# Fitting a helical minibinder to hemerythrin

The binder covers a largely helical surface of hemerythrin from Pseudomonadota, where aliphatic and aromatic side chains lie among serines and charged residues. It is a 69-residue minibinder that meets this surface with two helices. All structures and binding outcomes here come from computation, not measurement.

Target sequence: MAGLEWSDALSVGVEEIDEDHKKLVGMLNELDVAVAAGHGTEVVGDILESLFSYTAWHFRHEERLMQTYGDPKFLDHKAEHEHLIASAEQFQQQYTDGSLDVAEDLLPFLKQWLTTHILGTDKTTGTFLVREME

Starting binder: NSKEILISPTAELIEISAKPVEDYEEEIERLRERGGEEDEEEIEEDEEERDEAEESIENLFKSLQRLLN

Modelled complex:
């Protein structure tokens, strides 16, 4: 599976959100590298925990911006975030149980989820925020 | 004078992971300066999230340090 790369096609028009997304892409790629290198479960697990912690912070960052500027889609967007966070709890349990295939299941899922969320919901939010921040 | 001769990919990953901690600290400061009683609950939530992020970074640092050393 090819790694996810940042491109301007992923831009949502809000620089501080785009910077968060660039860092998320970078963390996903570091997880991919660690798995491909055959690093032990402790290293992979700690990278995974940091990735989900950063993701939760990033979601809160987006939500604060939406609340600050009164985005009417805030609750729907937040619900999408909550769905991924609940999935992250399940992934962490599966990882602890040894039942999660990070390379074949988790990484493809996260890359697809992130890309879909950015190009759909985040672009909509970015269009609204750009107009309100001006 | 800094001793930053070489920056490894591990150091870059730690710096990325530290961003949430910095942001929570700034938000807590803003809320305290505002001084509302309703902000106390939000401050406590931010402090908990900051502490969890710090713990995650400490675990990551120890794991990556063992790998590199």
């Amino acid at each position: 599976m090819a790694g996810l790369e940042w491109s301007d096609a992923l831009s949502v028009g809000v620089e501080e959100i785009d910077e968060d997304h660039k860092k998320l892409v970078g963390m996903l790629n570091e997880l991919d590298v660690a798995v491909a290198a055959g690093h032990g479960t402790e290293v992979v697990g700690d990278i995974l925990e940091s990735l989900f912690s950063y993701t939760a912070w990033h979601f809160r960052h987006e939500e604060r911006l939406m609340q600050t500027y009164g985005d009417p889609k805030f609750l729907d967007h937040k619900a999408e975030h909550e769905h991924l966070i609940a999935s992250a709890e399940q992934f962490q349990q599966q990882y602890t149980d040894g039942s999660l295939d990070v390379a074949e299941d988790l990484l493809p899922f996260l890359k697809q989820w992130l890309t879909t969320h950015i190009l759909g919901t985040d672009k909509t939010t970015g269009t609204f925020l750009v107009r309100e921040m001006e | 004078n800094s001793k930053e001769i070489l920056i490894s990919p591990t150091a870059e990953l730690i710096e990325i992971s530290a961003k949430p901690v910095e942001d929570y600290e700034e938000e807590i400061e803003r809320l305290r300066e505002r001084g509302g009683e309703e902000d106390e609950e939000e401050i406590e939530e931010d402090e908990e999230e900051r502490d969890e992020a710090e713990e995650s970074i400490e675990n990551l640092f120890k794991s990556l340090q063992r790998l590199l050393n």

Each variant is made from, and compared with, the current lead, the best design so far.

## Polar contacts and the tryptophan face

The first variant changes binder aspartate 46 to tyrosine, serine 56 to asparagine and asparagine 59 to alanine, all in helix 2. The original residues, respectively, form a salt bridge with target Arg60, hydrogen-bond to target Ser50 and graze target Asp46 and Glu49. Following these replacements, the binder is predicted to bind about as strongly as before, and the starting design stays. The new residues make only glancing contacts, suggesting that this salt bridge and the serine's hydrogen bonds are dispensable here.

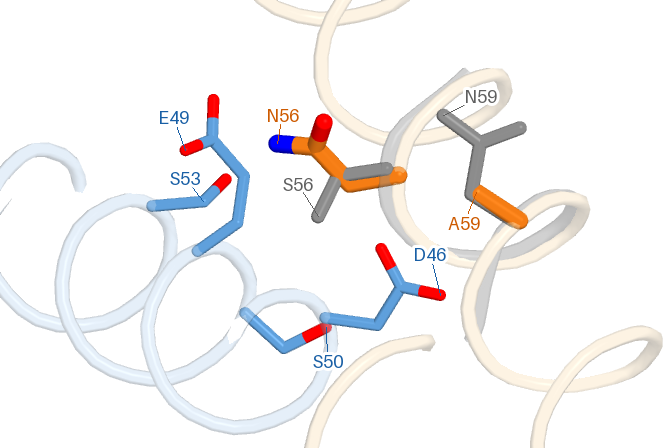
Binder serine 56 to asparagine and asparagine 59 to alanine (old side chains gray, new orange), with target Asp46, Glu49, Ser50 and Ser53 (blue). Only one of the repeated predictions is pictured each time, with dashes for its possible hydrogen bonds; a bond that most other predictions lack is treated as absent in the text.

In binder helix 1, lysine 19 to phenylalanine replaces a residue lying against target Trp57. The replacement greatly weakens predicted binding. No reliable complex emerges, and the contacts do not explain why, since phenylalanine ordinarily suits a tryptophan neighbor.

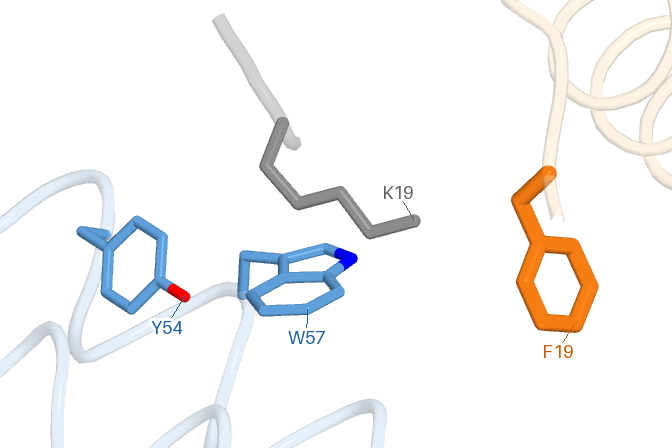
Binder lysine 19 to phenylalanine, overlaid on the earlier pose, with target Tyr54 and Trp57.

Lysine 19 to phenylalanine is next combined with serine 17 to asparagine and serine 56 to asparagine. Binder Ser17 brushes target Met27 and Ser50, the latter also the partner of binder Ser56. Set against the current lead, this variant is a far weaker predicted binder. Its placement is uncertain, and the phenylalanine alone could account for the loss.

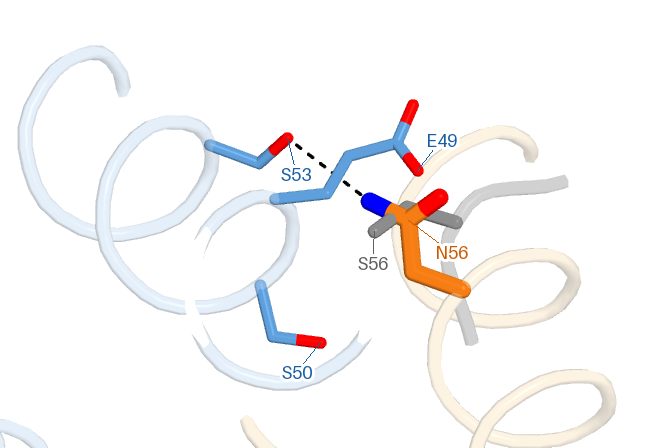
Binder serine 56 to asparagine, with target Glu49, Ser50 and Ser53.

Another variant changes lysine 19 to asparagine, tyrosine 24 to glutamine and leucine 67 to isoleucine. Binder Lys19 and Tyr24 rest on target Trp57, and binder Leu67 on target His39. This binder is predicted to underperform the current lead by a wide margin. It has no dependable pose; small amides may cover the indole ring poorly.

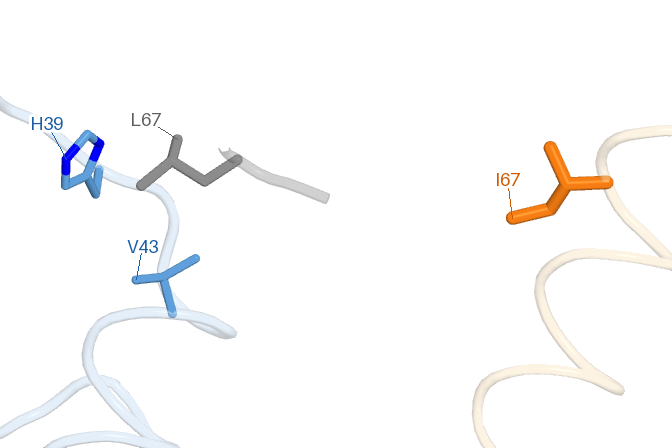
Binder leucine 67 to isoleucine, overlaid on the earlier pose, with target His39 and Val43.

## The aliphatic patch and the arginines

Proline 9 to leucine alters an early position in binder helix 1 that only just reaches target Glu30. The variant is predicted to be strongly affinity-enhancing and becomes the current lead. Leu9 nestles against target Glu30, Leu31 and Ile47, while binder Ile5 and Leu6 gain packing with target Val33 and Ala34. Leucine probably supplies both a larger nonpolar surface and the backbone NH that proline lacks. This appears to outweigh the lost contacts of binder Leu13, Asp23 and Leu67 with target Glu30, Arg64 and His39, respectively.

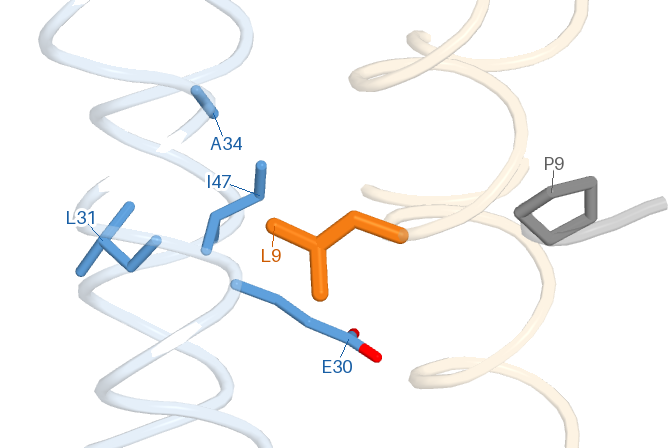
Binder proline 9 to leucine, the old binder overlaid on the new pose, with target Glu30, Leu31, Ala34 and Ile47.

On this background come leucine 6 to glutamine, leucine 13 to valine and tyrosine 24 to asparagine. Binder Leu6 covers target Ala34 and His39; Leu13 covers target Met27, Ile47 and Ser50; Tyr24 meets target Trp57. The predicted outcome is a large loss of affinity, with no trustworthy complex. Each replacement removes nonpolar surface, so any could contribute.

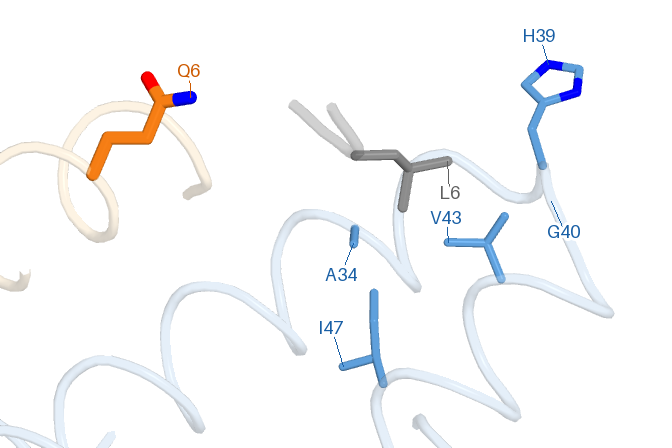
Binder leucine 6 to glutamine, overlaid on the earlier pose, with target Ala34, His39 and Val43.

The next variant changes binder glutamate 27 to asparagine, aspartate 46 to asparagine and leucine 60 to phenylalanine. Both acids pair with target Arg64, the aspartate also with Arg60, while the leucine lies across target Asp46, Ile47 and Ser50. Following these replacements, the binder is expected to bind far more weakly and cannot be placed reliably. Lost charge pairing and crowding by the ring are both plausible causes.

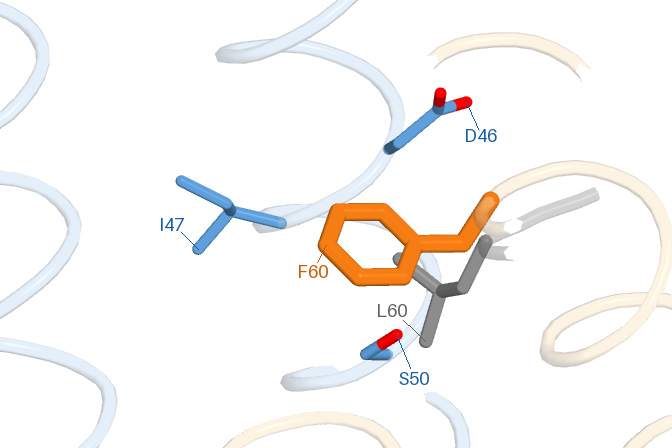
Binder leucine 60 to phenylalanine, with target Asp46, Ile47 and Ser50.

Binder tyrosine 24 to arginine, glutamate 42 to aspartate and leucine 67 to phenylalanine alter, in turn, packing with target Trp57, a salt bridge to target Arg64 and packing with target Val43. Together they sharply weaken predicted binding and leave the pose unresolved. The new arginine may be repelled by the target's arginines, although its effect is not isolated.

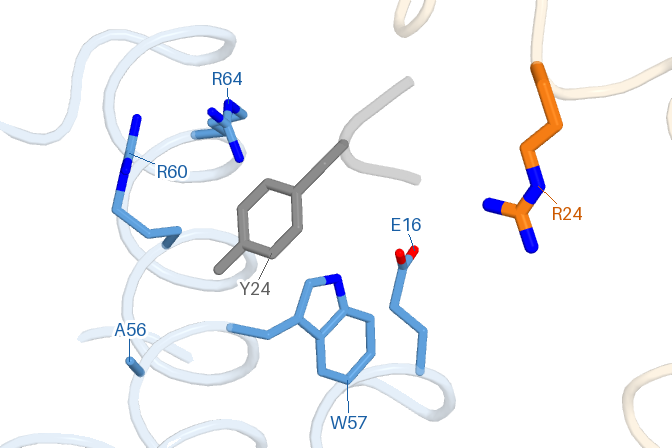
Binder tyrosine 24 to arginine, overlaid on the earlier pose, with target Trp57, Arg60 and Arg64.

Next come isoleucine 5 to leucine, aspartate 23 to glutamate and alanine 53 to glutamine. Binder Ile5 spans target Val33 and Ala34, Asp23 hydrogen-bonds to target Trp57, and Ala53 skims target Ser53. Set against the current lead, the variant is a weaker predicted binder. Glu23 keeps the hydrogen bond and Gln53 settles against target Ser53, but Leu5 loses target Ala34 and binder Lys19 leaves target Trp57. The lost packing seems to matter more than the gain.

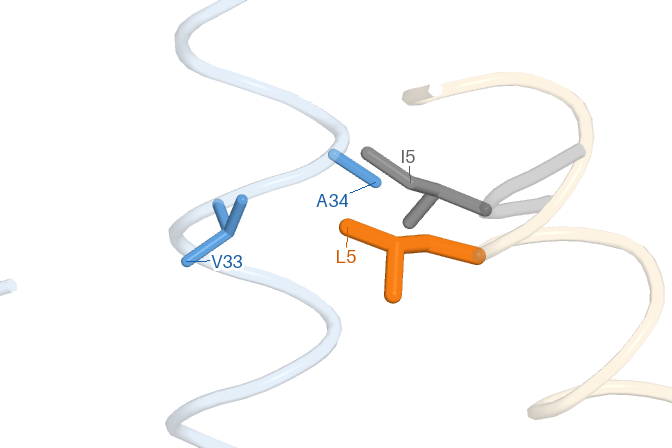
Binder isoleucine 5 to leucine, with target Val33 and Ala34.

Tyrosine 24 to phenylalanine, beside target Trp57, now accompanies aspartate 46 to asparagine and leucine 60 to phenylalanine, at the target's arginines and Ile47. This binder is predicted to fall far short of the current lead, with no credible pose. The recurring pair in helix 2 is a likely cause, but its members remain unseparated.

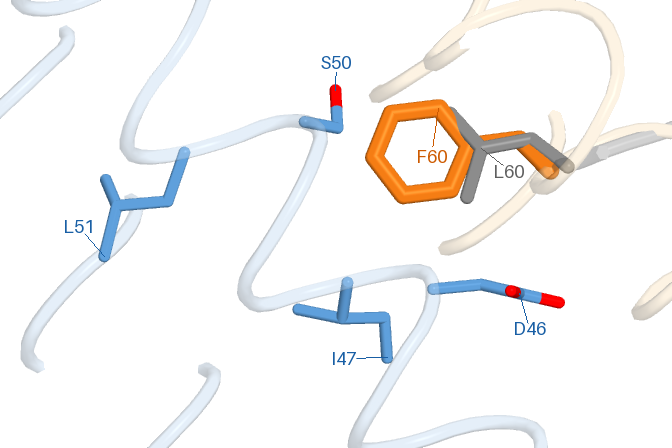
Binder leucine 60 to phenylalanine, overlaid on the earlier pose, with target Asp46, Ile47, Ser50 and Leu51.

## The center and its charged borders

Glutamate 12 to glutamine neutralizes a binder acid close to the like-charged target Glu30. The variant is predicted to be affinity-preserving and is not carried forward. Gln12 hydrogen-bonds to Glu30, apparently for little net benefit, perhaps because water already screens the repulsion.

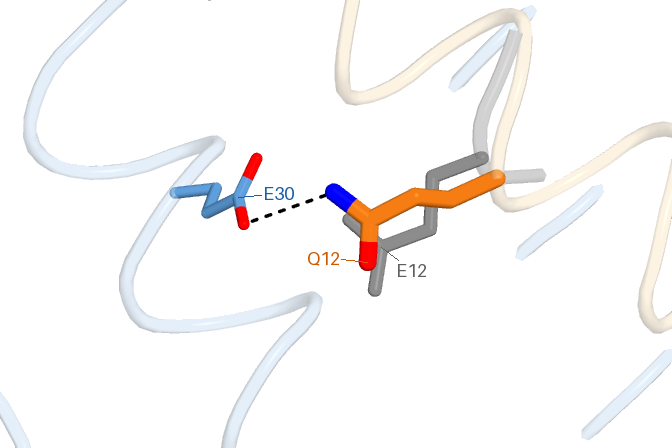
Binder glutamate 12 to glutamine, with target Glu30.

Glutamate 12 to leucine removes the same charge with a nonpolar side chain. The predicted outcome is a loss of affinity. Leu12 finds no steady partner, and binder Leu9 loses target Ile47. Since glutamine is tolerated, disturbed packing is a likelier cause than the missing charge.

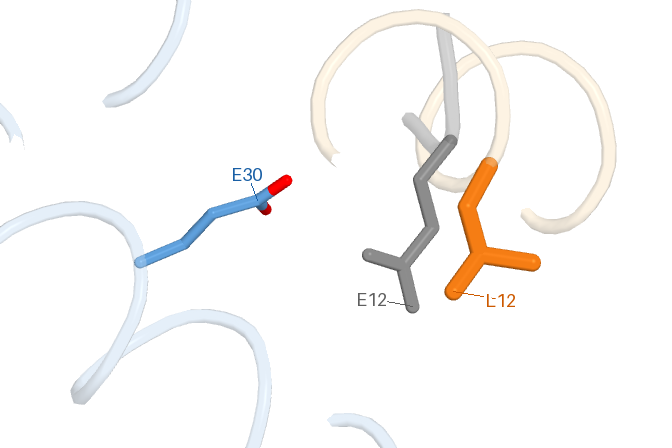
Binder glutamate 12 to leucine, with target Glu30.

A further variant changes leucine 13 to aspartate, glutamate 27 to valine and serine 56 to glutamine. Binder Leu13 sits on target Met27, Ile47 and Ser50, Glu27 pairs with target Arg64, and Ser56 touches target Ser50. Following these replacements, predicted binding is far weaker and the complex ill defined. A carboxylate among nonpolar residues is probably costly, as the lost salt bridge may be.

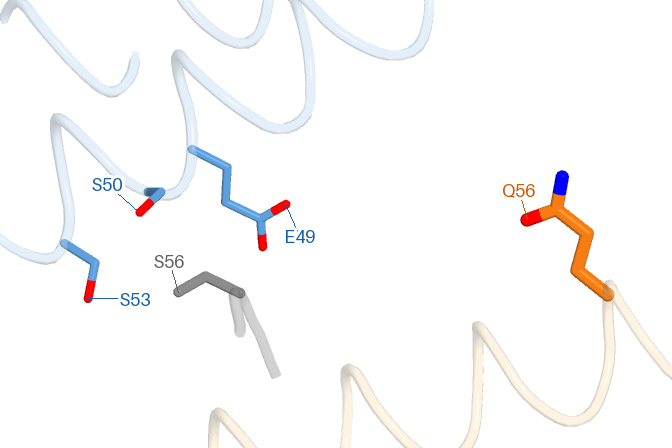
Binder serine 56 to glutamine, overlaid on the earlier pose, with target Glu49, Ser50 and Ser53.

Glutamate 45 to methionine replaces a binder residue salt-bridged to target Arg60. It leaves predicted binding essentially unchanged, and the current lead stays. Met45 merely grazes the arginine, which the neighboring binder Asp46 may satisfy well enough.

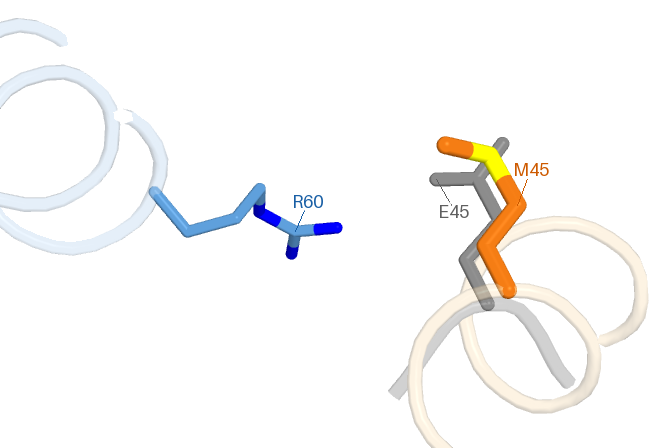
Binder glutamate 45 to methionine, with target Arg60.

## Beside the histidine loop

Leucine 6 to tyrosine is combined with alanine 53 to serine and serine 63 to asparagine. Binder Leu6 contacts target Ala34 and His39, Ala53 brushes target Ser53, and Ser63 touches target Val43 while hydrogen-bonding to target Asp46. Set against the current lead, this is a weaker predicted binder. Tyr6 shifts to target Val43, Tyr6 and Asn63 hydrogen-bond to target Asp46, and the new serine bonds to target Ser53. Despite other gains, binder Ile5, Ser56 and Leu60 lose target Val33, Ser50 and Ile47, respectively, suggesting that polar contacts do not repay the lost packing.

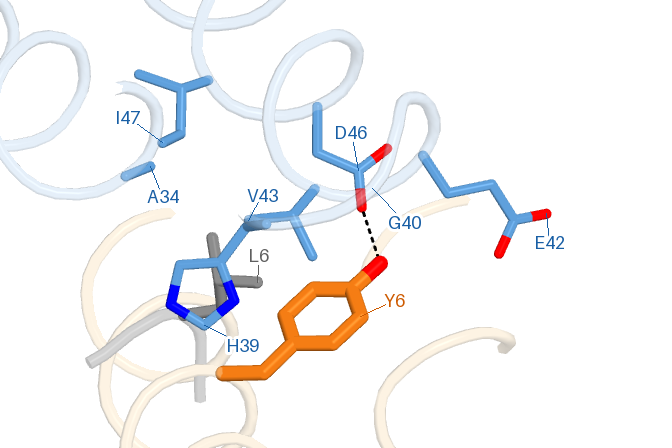
Binder leucine 6 to tyrosine, with target Ala34, His39, Val43 and Asp46.

Leucine 6 to asparagine changes only the residue covering target Ala34 and His39. This binder is predicted to underperform the current lead severely. Asn6 hydrogen-bonds to His39 and some contacts form elsewhere, but binder Ile5 and Leu9 lose target Val33 and Ile47. Leu6 therefore seems to help seat its nonpolar neighbors.

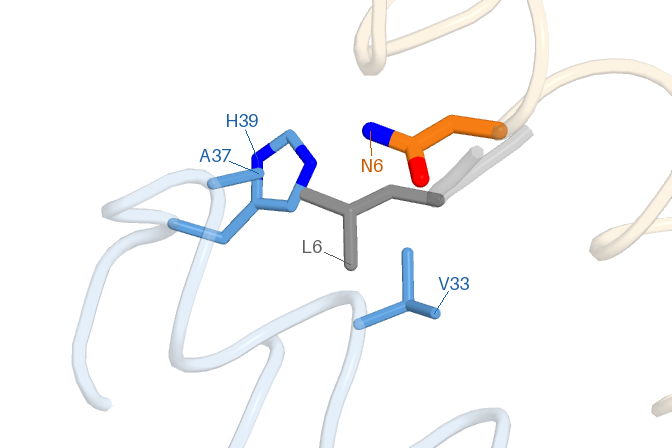
Binder leucine 6 to asparagine, the old binder overlaid on the new pose, with target Val33, Ala37 and His39.

## The aromatic face and the second helix

The next replacements are lysine 19 to valine, asparagine 59 to tyrosine and arginine 66 to aspartate. Binder Lys19 leans on target Trp57, Asn59 skims target Asp46 and Glu49, and Arg66 pairs with target Glu42. The variant is predicted to be strongly affinity-lowering, with no secure placement. Reversing the charge could repel target Glu42, and valine may be too short to cover the tryptophan.

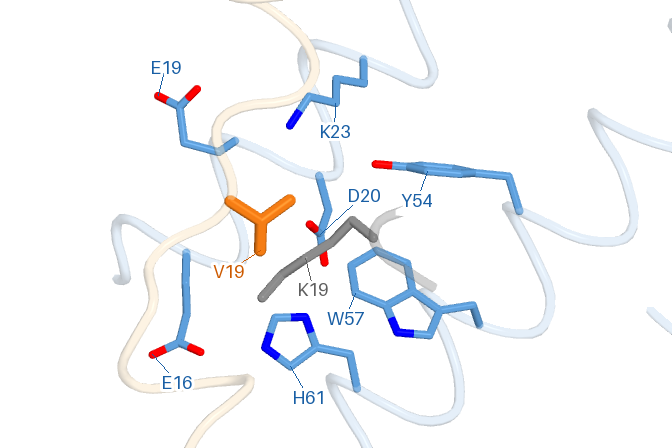
Binder lysine 19 to valine, overlaid on the earlier pose, with target Lys23, Tyr54 and Trp57.

Glutamate 52 to proline changes a residue within binder helix 2 that scarcely meets target Ser53. The predicted outcome is a large loss of affinity, without a reliable complex. With so little contact to lose, the likely cause is disruption of the helix by proline.

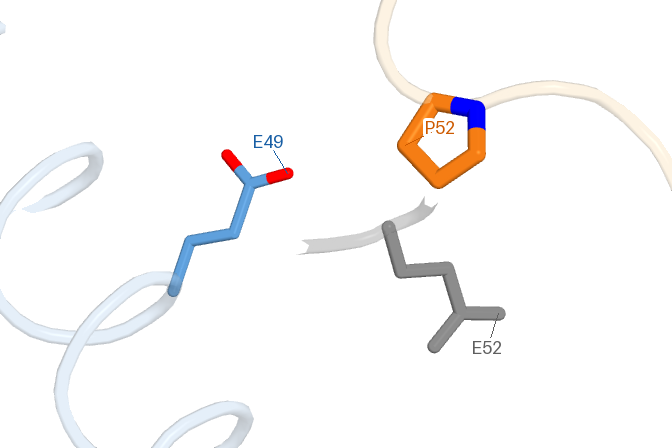
Binder glutamate 52 to proline, overlaid on the earlier pose, with target Glu49.

Another variant joins lysine 19 to phenylalanine, proline 20 to methionine and leucine 67 to valine. Binder Lys19 touches target Trp57, Pro20 target Tyr54 and Trp57, and Leu67 target Val43. Following these replacements, the binder is predicted to bind more strongly and becomes the current lead. All three positions keep their partners, Met20 also reaches target Ser53, and binder Glu12 gains packing with target Met27. Removing proline may regularize the helix and accommodate Phe19, which is unfavorable alone in the starting design. However, Leu9 is now present too, and no single replacement can be credited.

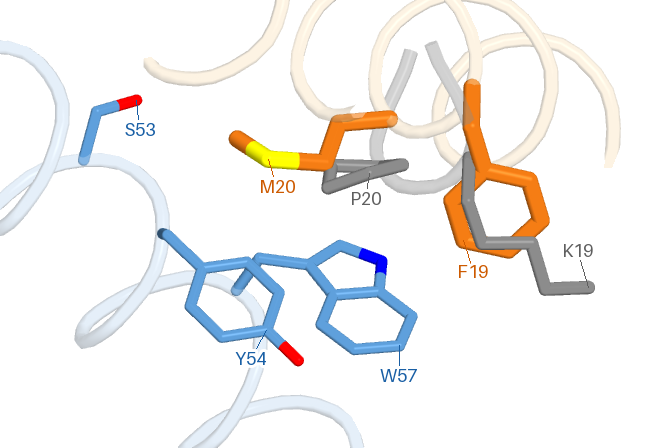
Binder proline 20 to methionine and lysine 19 to phenylalanine, with target Ser53, Tyr54 and Trp57.

## The whole interface

The best design carries Leu9, Phe19, Met20 and Val67. Its interface is modelled with confidence, and its predicted binding is far stronger than that of the starting design.

Final binder: NSKEILISLTAELIEISAFMVEDYEEEIERLRERGGEEDEEEIEEDEEERDEAEESIENLFKSLQRVLN

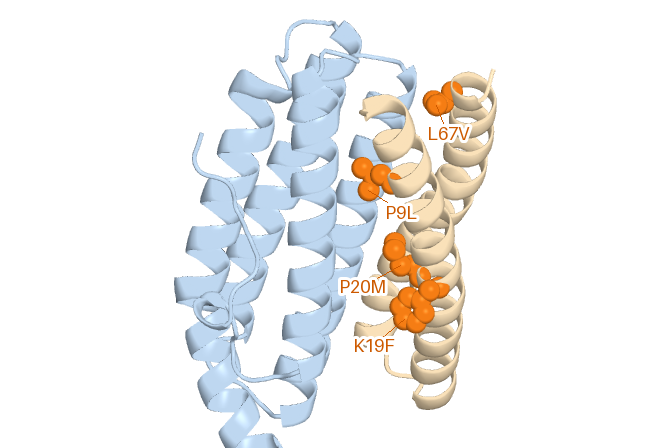
The final complex, with the target pale blue, the binder pale orange and side chains that differ from the start as orange spheres.

The predictions favor an aliphatic stripe at binder positions 5, 6, 9, 13 and 16, covering target Met27, Leu31, Val33, Ala34 and Ile47. Leucines at 6 and 9 have the clearest support. Around target Tyr54 and Trp57, the favored design supplies Phe19, Met20 and Tyr24 as a group, with Asp23 hydrogen-bonding to the tryptophan. In helix 2, aliphatic Leu60 and Val67 cover target Ile47 and Val43.

At the borders, the favored design keeps acids at binder positions 27 and 46 facing the target's arginines, and Arg66 facing target Glu42, although the charges at binder positions 12 and 45 appear optional. The predictions argue against proline within either helix, against polar residues in the aliphatic stripe, and against trading nonpolar packing for extra hydrogen bonds.